Substitutions in a nanobody against a lipocalin-like protein

The target was a lipocalin-like protein from Chitinophagaceae.

Target sequence, possibly a single domain: MKLTKKMQAFVLTALLASGAFFFTGCSKDPVVTKSQHELMFDYLTSELGNKQWFLKAIYVNGVLQPLTDAQKKYYKTYTRSLSPAFSATFLDDDGNRGTARLLSQLQLKETITNGPLGGTVRDYIILELKEKSMDLEISNPPGYPTQIVREVYYAN

Starting nanobody sequence, numbered sequentially: QVQLQESGGGSVQPGGSLTLSCAASGYTFSIVAMGWFRQAPGKENEGVAAINTDTGYTTYADSVKGRFTISRDNAKDTVYLRMNSLKPEDTAIYYCASLTYLGMFAKTYDYWGQGTQVTVSS

Here is the predicted structure of the unmutated complex.
Amino acid sequence: MKLTKKMQAFVLTALLASGAFFFTGCSKDPVVTKSQHELMFDYLTSELGNKQWFLKAIYVNGVLQPLTDAQKKYYKTYTRSLSPAFSATFLDDDGNRGTARLLSQLQLKETITNGPLGGTVRDYIILELKEKSMDLEISNPPGYPTQIVREVYYAN
Amino acid sequence: QVQLQESGGGSVQPGGSLTLSCAASGYTFSIVAMGWFRQAPGKENEGVAAINTDTGYTTYADSVKGRFTISRDNAKDTVYLRMNSLKPEDTAIYYCASLTYLGMFAKTYDYWGQGTQVTVSS
């Protein structure tokens, strides 16, 4: 009955249940589309609930940083949580674990929960989140002095 | 870019105390954590203590827990390692290290001091 966003390329109809006009059924079943918030969560975690993002670039105060070989291999894996809504866990290449909450279509909040970095918060503003690209700006970066950091990721 | 300067090392008898300090300067990136590592002759480098500069959360190696205390100053530029009840096994070169935000995308602390010798002789 419901159509998922994965079927978006083919059908956007408000009042038809699977039935085309051909079946005389102008069904009153609404077409259900994903909200932008839901769509972005699927980009972040995939609909299968586990997705890996590889670091592509870091900017500090607008300046592109040269990455070391280790940094070029950095990734985070997001695993969708059953609850609360729009939540995930992450595990990164360095063994940091944490929680992630997609608070809105513009805001992603991560908290590291293990090790010496436990309690560290990353309040991201989402500049872009698509199936294979993610561009995040940290509005309140950890550490001092305070800097504006932008992290660019890709997915396969 | 980050410069770390250790001080406070020296020689002490078993059961004695020392306080190491490490001052950070010249940094162009946010420092998220600072810590102490040590290397004894013929041994691998080992982590001793670390402090998160934002939260103040501390971690310790089991071998020093209850004897060593890491702390930081209000400006977050200096960390201290108070070492009590020192043992001959604590004899090592002690290194201060910092983790910048950029270093969070690598598997190691990204800036290191030159080290300070601590000798506990009987």
């Amino acid at each position: 009955m419901k159509l998922t966003k994965k079927m978006q390329a083919f059908v956007l109809t408000a009042l038809l249940a699977s039935g085309a006009f051909f079946f005389t059924g102008c069904s009153k079943d609404p077409v259900v589309t994903k909200s932008q918030h839901e769509l972005m969560f699927d980009y972040l975690t995939s609909e299968l609930g586990n997705k890996q993002w590889f670091l592509k670039a870091i900017y500090v105060n607008g300046v592109l940083q040269p990455l070391t070989d280790a940094q070029k291999k950095y990734y985070k894996t997001y695993t969708r949580s059953l609850s609360p809504a729009f939540s995930a866990t992450f595990l990164d290449d360095d063994g940091n674990r944490g929680t992630a909450r997609l608070l809105s279509q513009l805001q992603l909040k991560e908290t590291i929960t293990n090790g010496p970095l436990g309690g560290t918060v990353r309040d991201y503003i989402i500049l872009e989140l698509k199936e294979k690209s993610m561009d995040l700006e940290i509005s309140n970066p950890p550490g001092y002095p305070t800097q504006i950091v932008r992290e660019v990721y890709y997915a396969n | 870019q980050v410069q770390l300067q250790e001080s406070g090392g020296g020689s002490v008898q078993p059961g004695g105390s020392l306080t190491l300090s490490c001052a950070a300067s010249g940094y162009t990136f946010s420092i998220v954590a600072m810590g102490w590592f040590r290397q004894a002759p013929g041994k691998e480098n080992e982590g001793v203590a670390a402090i998160n500069t934002d939260t103040g959360y501390t971690t310790y190696a089991d071998s020093v827990k209850g004897r060593f205390t890491i702390s930081r100053d209000n400006a977050k530029d200096t960390v201290y390692l108070r070492m009590n009840s020192l043992k001959p096994e604590d004899t090592a070169i002690y290194y201060c290290a910092s983790l910048t935000y950029l270093g969070m995308f690598a598997k190691t602390y990204d800036y290191w001091g030159q080290g300070t010798q601590v000798t506990v002789s009987s």

All structures and binding effects described here came from computation rather than measurement.

1. The first variant combined F29Y in the nanobody's CDR1 with T53I and T59R in CDR2. Phe29 had packed against target Val60 and Gln65, Thr53 had grazed target Gly143, and Thr59 had rested on target Pro116. Predicted binding was greatly reduced, so the starting design remained the parent sequence. The variant could not be placed reliably on the target. All three side chains grew, which may have crowded the interface, but their effects could not be separated.

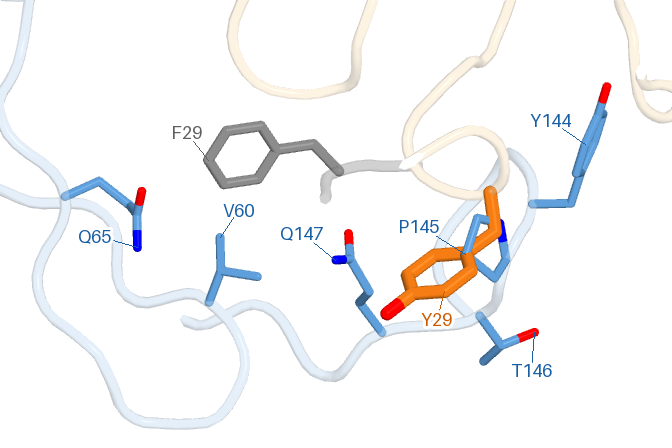
F29Y overlaid on the parent's pose near target Val60 and Gln65, with the old side chain gray, the new one orange and target residues blue. In every panel, a dashed line is a polar contact in that particular model; the text counts only contacts that most of the models share.

2. Y27K put a lysine in CDR1 where a tyrosine had lain against target Pro145. Computed binding went down, and the substitution was dropped. Lys27 found no lasting partner, and its neighbors let go too: Thr28 lost its backbone hydrogen bond to target Gln147, and Phe29 left target Val60 and Gln65. New contacts with target Leu117 and Gly118 apparently did not compensate. Aromatic rings stack well on proline, so the tyrosine may have held this stretch of CDR1 in place.

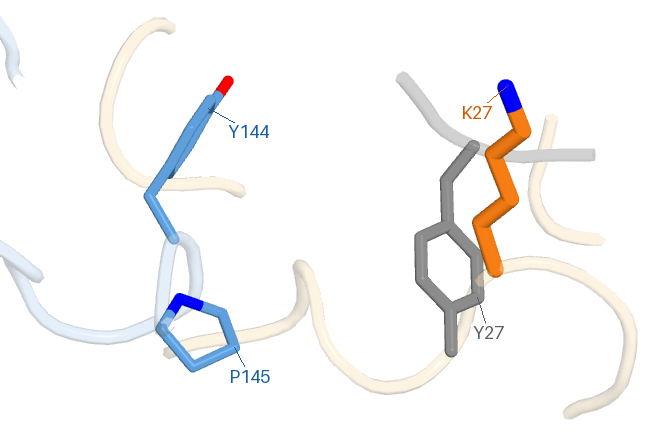
Y27K beside target Tyr144 and Pro145.

3. I31L, Y57F and Y101N changed one residue in each CDR. Ile31 had shared a backbone hydrogen bond with target Tyr144, and Tyr57 had touched target Pro116. Tyr101 had packed against target Arg122, Ile138, Pro142, Val149 and Glu151, also hydrogen bonding to that glutamate. The combination was expected to hurt badly and was discarded. No dependable binding geometry emerged. Asparagine probably could not fill the space left by Tyr101, although the other substitutions may have contributed.

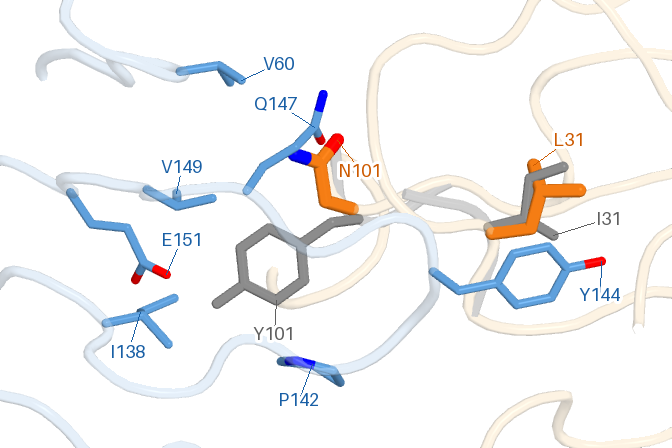
Y101N and I31L overlaid on the parent's pose near target Ile138, Pro142, Tyr144 and Glu151.

4. F29L exchanged the CDR1 ring that contacted target Val60 and Gln65 for a smaller, branched side chain. It was predicted to destabilize the complex, and the parent sequence stayed. Leu29 only brushed target Gly143, while nanobody Tyr27, Thr28 and Ser30 lost contacts with target Pro145, Gln147 and Gly143, respectively. Some packing appeared elsewhere, on target Pro116 and Leu117. As with Y27K, removing a ring seemed to loosen CDR1 in the starting pose.

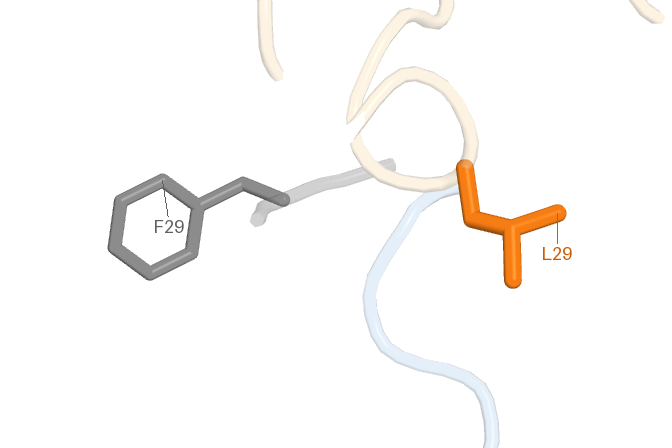
F29L, with the earlier nanobody overlaid on the variant's pose.

5. T28D in CDR1 came with Y101P and F105K in CDR3. The Thr28 backbone had bonded to target Gln147, Tyr101 had covered the target patch around Ile138 and Glu151, and Phe105 had packed against target Leu55, Ile58, Tyr74 and Glu151. Predicted binding was greatly improved, and this variant became the parent sequence. The nanobody shifted on the target. Asp28 had no steady partner, but Pro101 lay against target Gly143 and Tyr144 and accepted a backbone hydrogen bond from target Gln71. Lys105 packed against target Tyr74, formed a salt bridge with target Glu151 and bonded through its backbone to target Asp94. Nanobody Tyr27 and Phe29 lost their packing, while Val32, Ala33 and Asn52 gained contacts at target Pro116 and Leu117. Pairing a positive charge with the glutamate plausibly helped, as might stiffening CDR3 with proline, but no substitution was tested alone.

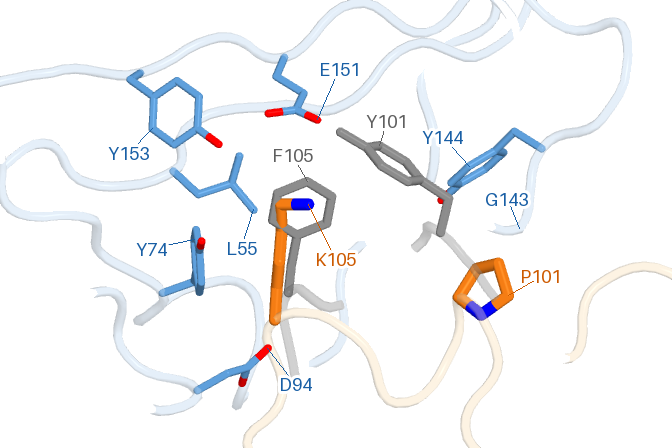
F105K and Y101P with target Tyr74, Asp94, Gly143, Tyr144 and Glu151.

6. A50D introduced an acid in CDR2, where alanine had touched target Pro116. Computed binding went up, so Asp50 joined Asp28, Pro101 and Lys105 in the parent sequence. The aspartate still contacted the proline. Nanobody Leu99 now reached it as well, while Thr59 stopped packing against target Gly115. Asp50 made no salt bridge or hydrogen bond with the target, so the contacts did not fully explain the gain. A closer fit around the proline was one possibility.

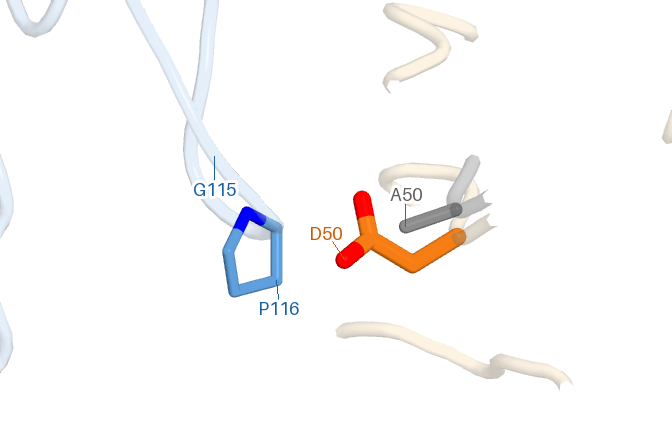
A50D next to target Gly115 and Pro116.

7. N52Q lengthened a CDR2 amide by one methylene. Asn52 had hydrogen bonded to target Thr120 and to the backbone of target Leu117 and Gly118, while also packing against that leucine. Predicted binding was sharply reduced, and Asn52 was retained. The resulting pose was too uncertain to interpret. Hydrogen bonds depend closely on distance and angle, so the longer side chain probably carried the amide past its partners.

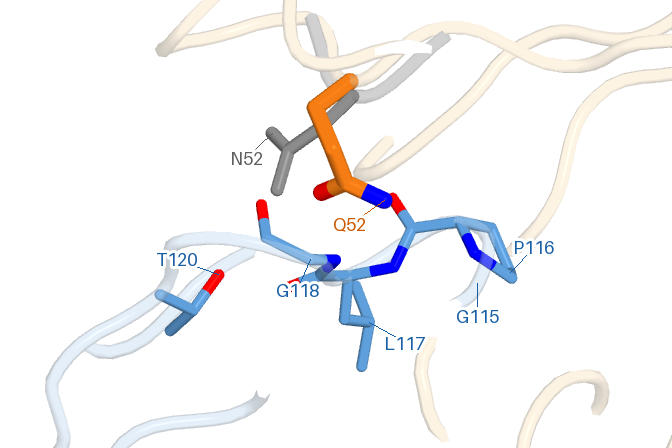
N52Q overlaid on the parent's pose beside target Leu117, Gly118 and Thr120.

8. S30T added a methyl group in CDR1, while T55S and T59S each removed one in CDR2. Ser30 had contacted target Gly143 and Pro145. Thr55 had bonded to the backbone of target Gly118 and leaned on Gly119 beside it, and Thr59 had bonded to the backbone of target Gly115. Computed binding went down steeply, and the variant was set aside. It had no well-defined placement. Every hydroxyl survived, which suggested that side-chain shape mattered at one or more of these sites.

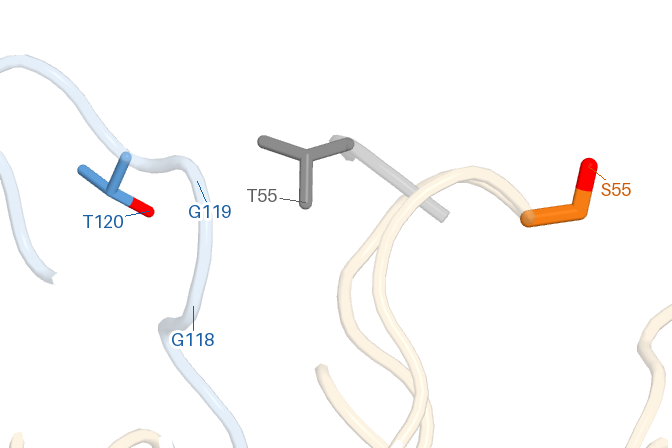
T55S overlaid on the parent's pose along target Gly118, Gly119 and Thr120.

9. V32L, T55A and K105E spanned the three CDRs. Val32 had packed against target Leu117 and Pro142, Thr55 had engaged target Gly118 and Gly119, and Lys105 had contacted target Tyr74, Asp94 and Glu151. The set was predicted to destabilize the complex severely and was not kept. New contacts could not be assigned with confidence. Glutamate would probably be repelled by the target's acids, though extra bulk at nanobody position 32 or the missing hydroxyl at 55 could also have been responsible.

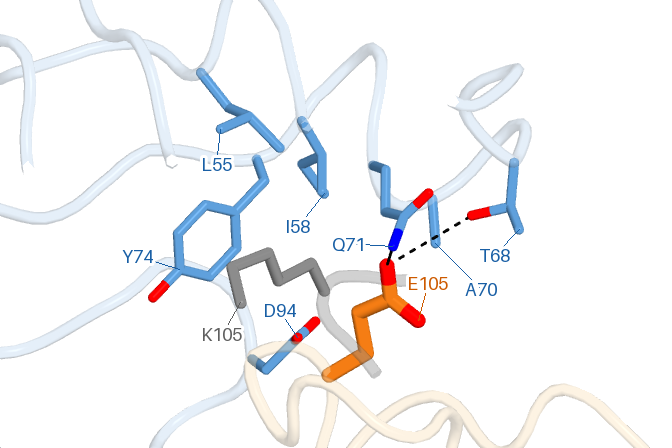
K105E with target Leu55, Ile58, Gln71, Tyr74 and Asp94.

10. V32A trimmed the CDR1 valine that sat against target Leu117 and Pro142. Predicted binding was greatly reduced, leaving the parent sequence as it was. No reliable complex was obtained. Alanine was probably too short to reach both nonpolar partners, and because it was the only change, this variant pointed directly to the value of the valine.

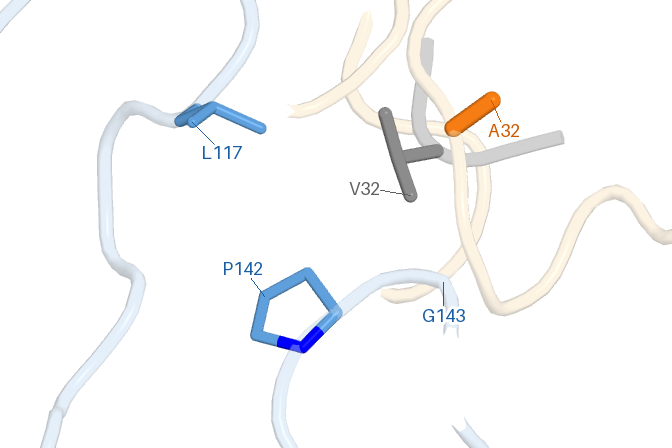
V32A overlaid on the parent's pose near target Leu117, Pro142 and Gly143.

11. N52D replaced the CDR2 amide bonded to target Leu117, Gly118 and Thr120 with a carboxylate of similar size. This was expected to hurt considerably, and the asparagine stayed. The modelled arrangement was uncertain. A charged aspartate side chain cannot donate hydrogen bonds and is costly to bury. Taken with N52Q, the result suggested that the site needed both the length and the chemistry of asparagine.

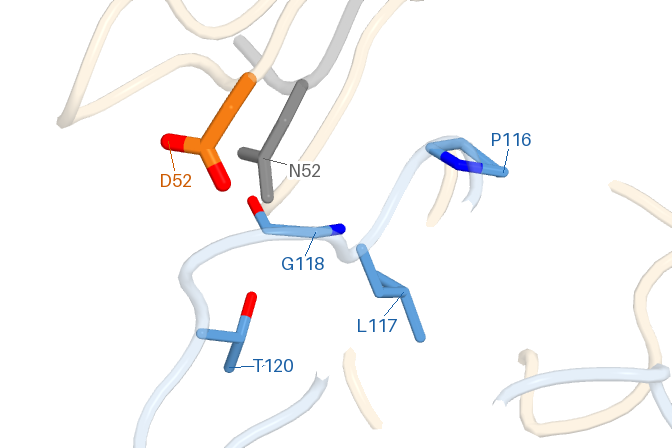
N52D with target Pro116, Leu117, Gly118 and Thr120.

12. Y109M altered a CDR3 tyrosine that rested on target Pro116. Computed binding went down by a wide margin, so the substitution was rejected. The prediction did not settle on a trustworthy pose. Methionine is hydrophobic but flexible, and it likely made a poor replacement for a flat ring against the proline.

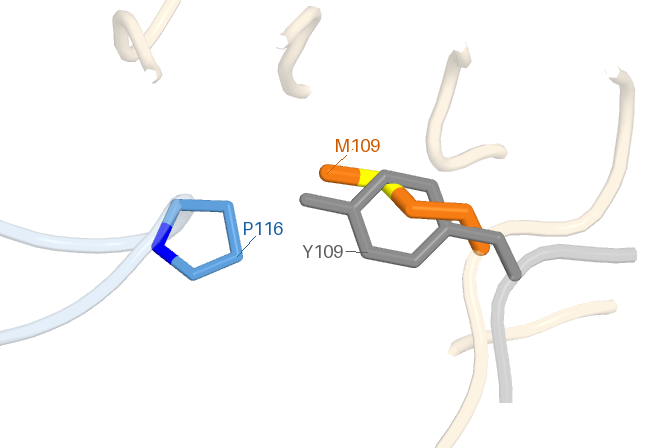
Y109M beside target Pro116.

13. K107I put a branched hydrocarbon side chain in CDR3. Lys107 had packed against target Asp93, formed a salt bridge with it, and used its backbone to bond to target Asp94. The change was predicted to destabilize the complex strongly and was not carried forward. Where the variant would sit was unclear. The simplest inference was that isoleucine removed a charge pair and offered only a nonpolar surface to an acidic loop.

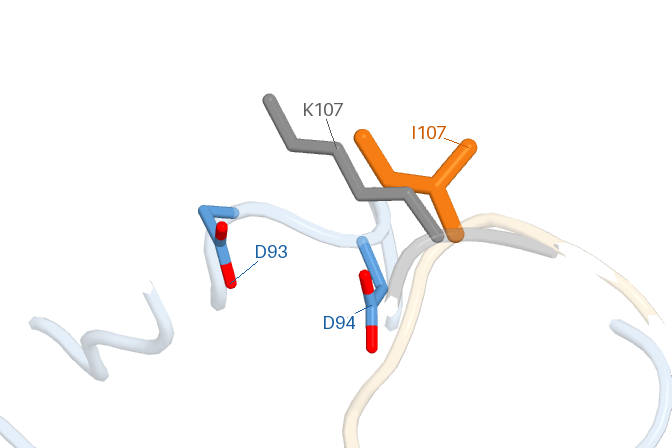
K107I near target Asp93 and Asp94.

14. L99Y placed an aromatic residue in CDR3 where leucine had nestled against target Pro116 and Leu117. Predicted binding was much reduced, and Leu99 remained. The model gave no firm picture of the new contacts. Several nanobody side chains already surrounded this target loop, so there may have been no room for a longer, rigid ring with a polar tip.

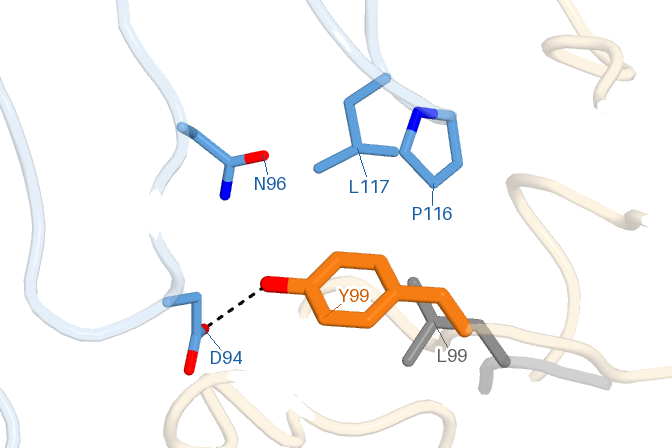
L99Y with target Asp94, Asn96, Pro116 and Leu117.

15. D50A and K105F restored two starting residues, in CDR2 and CDR3, alongside K107R. Asp50 had touched target Pro116, while Lys105 and Lys107 had paired with target Glu151 and Asp93, respectively. Computed binding went far down, and the parent sequence was retained. No convincing pose was found. Losing the Lys105 salt bridge and undoing the favorable A50D were both plausible causes. Arginine preserved the charge at nanobody position 107, but its own effect could not be judged.

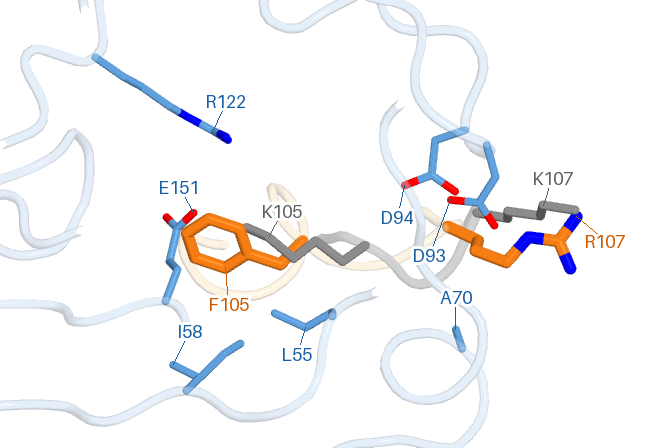
K105F and K107R with target Leu55, Ile58, Asp93, Asp94 and Glu151.

16. M104F changed a CDR3 residue whose backbone hydrogen bonded to target Gln71. The substitution was expected to hurt substantially and was left out. The variant's orientation on the target was unresolved. A backbone contact alone did not explain this sensitivity, though a stiff ring might have disturbed the conformation of CDR3.

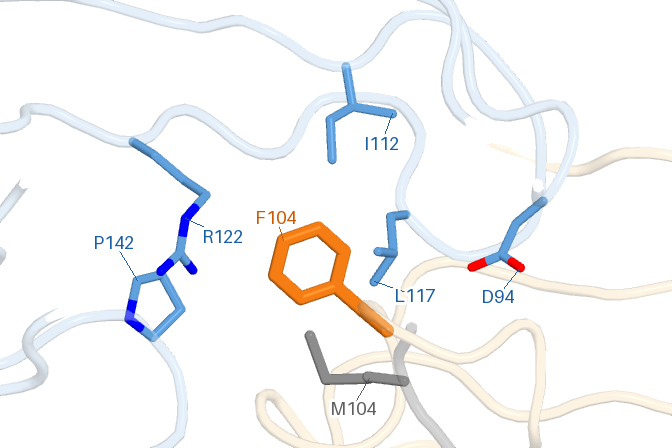
M104F with target Asp94, Ile112, Leu117, Arg122 and Pro142.

17. Y109G removed the entire CDR3 side chain that lay on target Pro116. Predicted binding was heavily reduced, so the tyrosine was kept. No interface could be described with confidence. Glycine offers little packing surface and makes a backbone more flexible. Since methionine had also fared poorly here, loss of the ring was the likeliest shared cause.

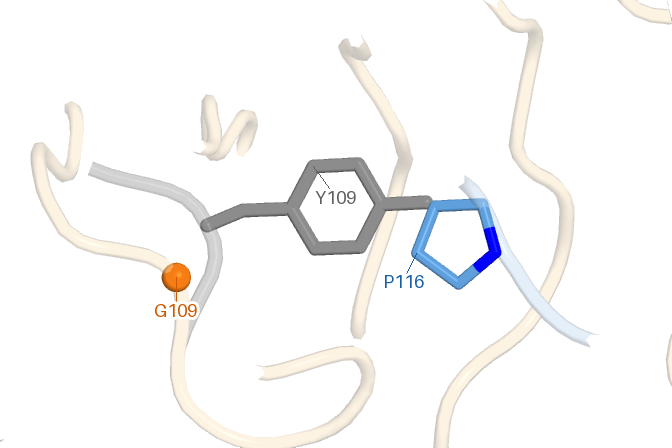
Y109G next to target Pro116.

18. V32L, D50A and K105L placed a nonpolar residue in each CDR. Val32 had contacted target Leu117 and Pro142, Asp50 had met target Pro116, and Lys105 had engaged target Tyr74, Asp94 and Glu151. Together they were predicted to destabilize the complex greatly, and none was adopted. The binding mode was again uncertain. Leucine could not preserve the Lys105 salt bridge, a loss common to every replacement of that lysine, but each of those variants also carried other substitutions.

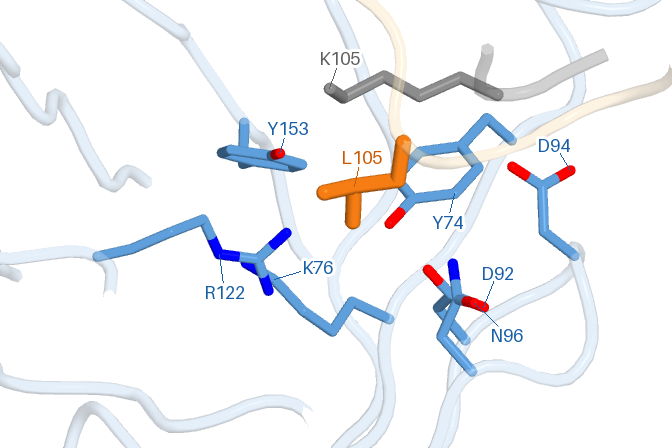
K105L overlaid on the parent's pose near target Tyr74, Asp94, Arg122 and Tyr153.

The best design overall was variant 6, which carried T28D, A50D, Y101P and F105K. Its predicted binding was greatly improved over the start, and its interface was modelled with confidence.

Final nanobody sequence: QVQLQESGGGSVQPGGSLTLSCAASGYDFSIVAMGWFRQAPGKENEGVADINTDTGYTTYADSVKGRFTISRDNAKDTVYLRMNSLKPEDTAIYYCASLTPLGMKAKTYDYWGQGTQVTVSS

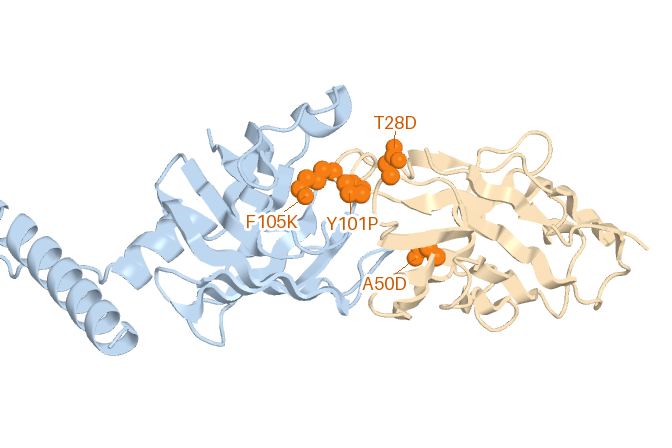
The whole final complex, with the target pale blue, the nanobody pale orange and the side chains that differ from the start as orange spheres.

The predictions favored a nanobody that fitted closely around the target segment from Thr113 to Thr120. Its nonpolar Pro116 and Leu117 were enclosed by nanobody Val32, Ala33, Asp50, Leu99 and Tyr109. Single substitutions supported valine over alanine at 32, aspartate over alanine at 50, leucine over tyrosine at 99, and an aromatic ring at 109. The segment's backbone took hydrogen bonds from nanobody Asn52, Thr55, Tyr57 and Thr59, which argued for precisely placed polar groups in CDR2, especially asparagine at 52.

In CDR3, the favored design met target Glu151 and Asp93 with lysines at 105 and 107, and used its backbone to bond to target Gln71 and Asp94. Nanobody Pro101 and the small Ser30 lay against the target loop from Gly143 to Pro145. The gain from Asp28, Pro101 and Lys105 was shown only as a group. On this pose, the predictions argued against acidic or nonpolar replacements for the lysines, new rings at 99 or 104, and stripping away packing at 32 or 109. Even conservative substitutions deserved caution where a side chain bonded to the target's backbone.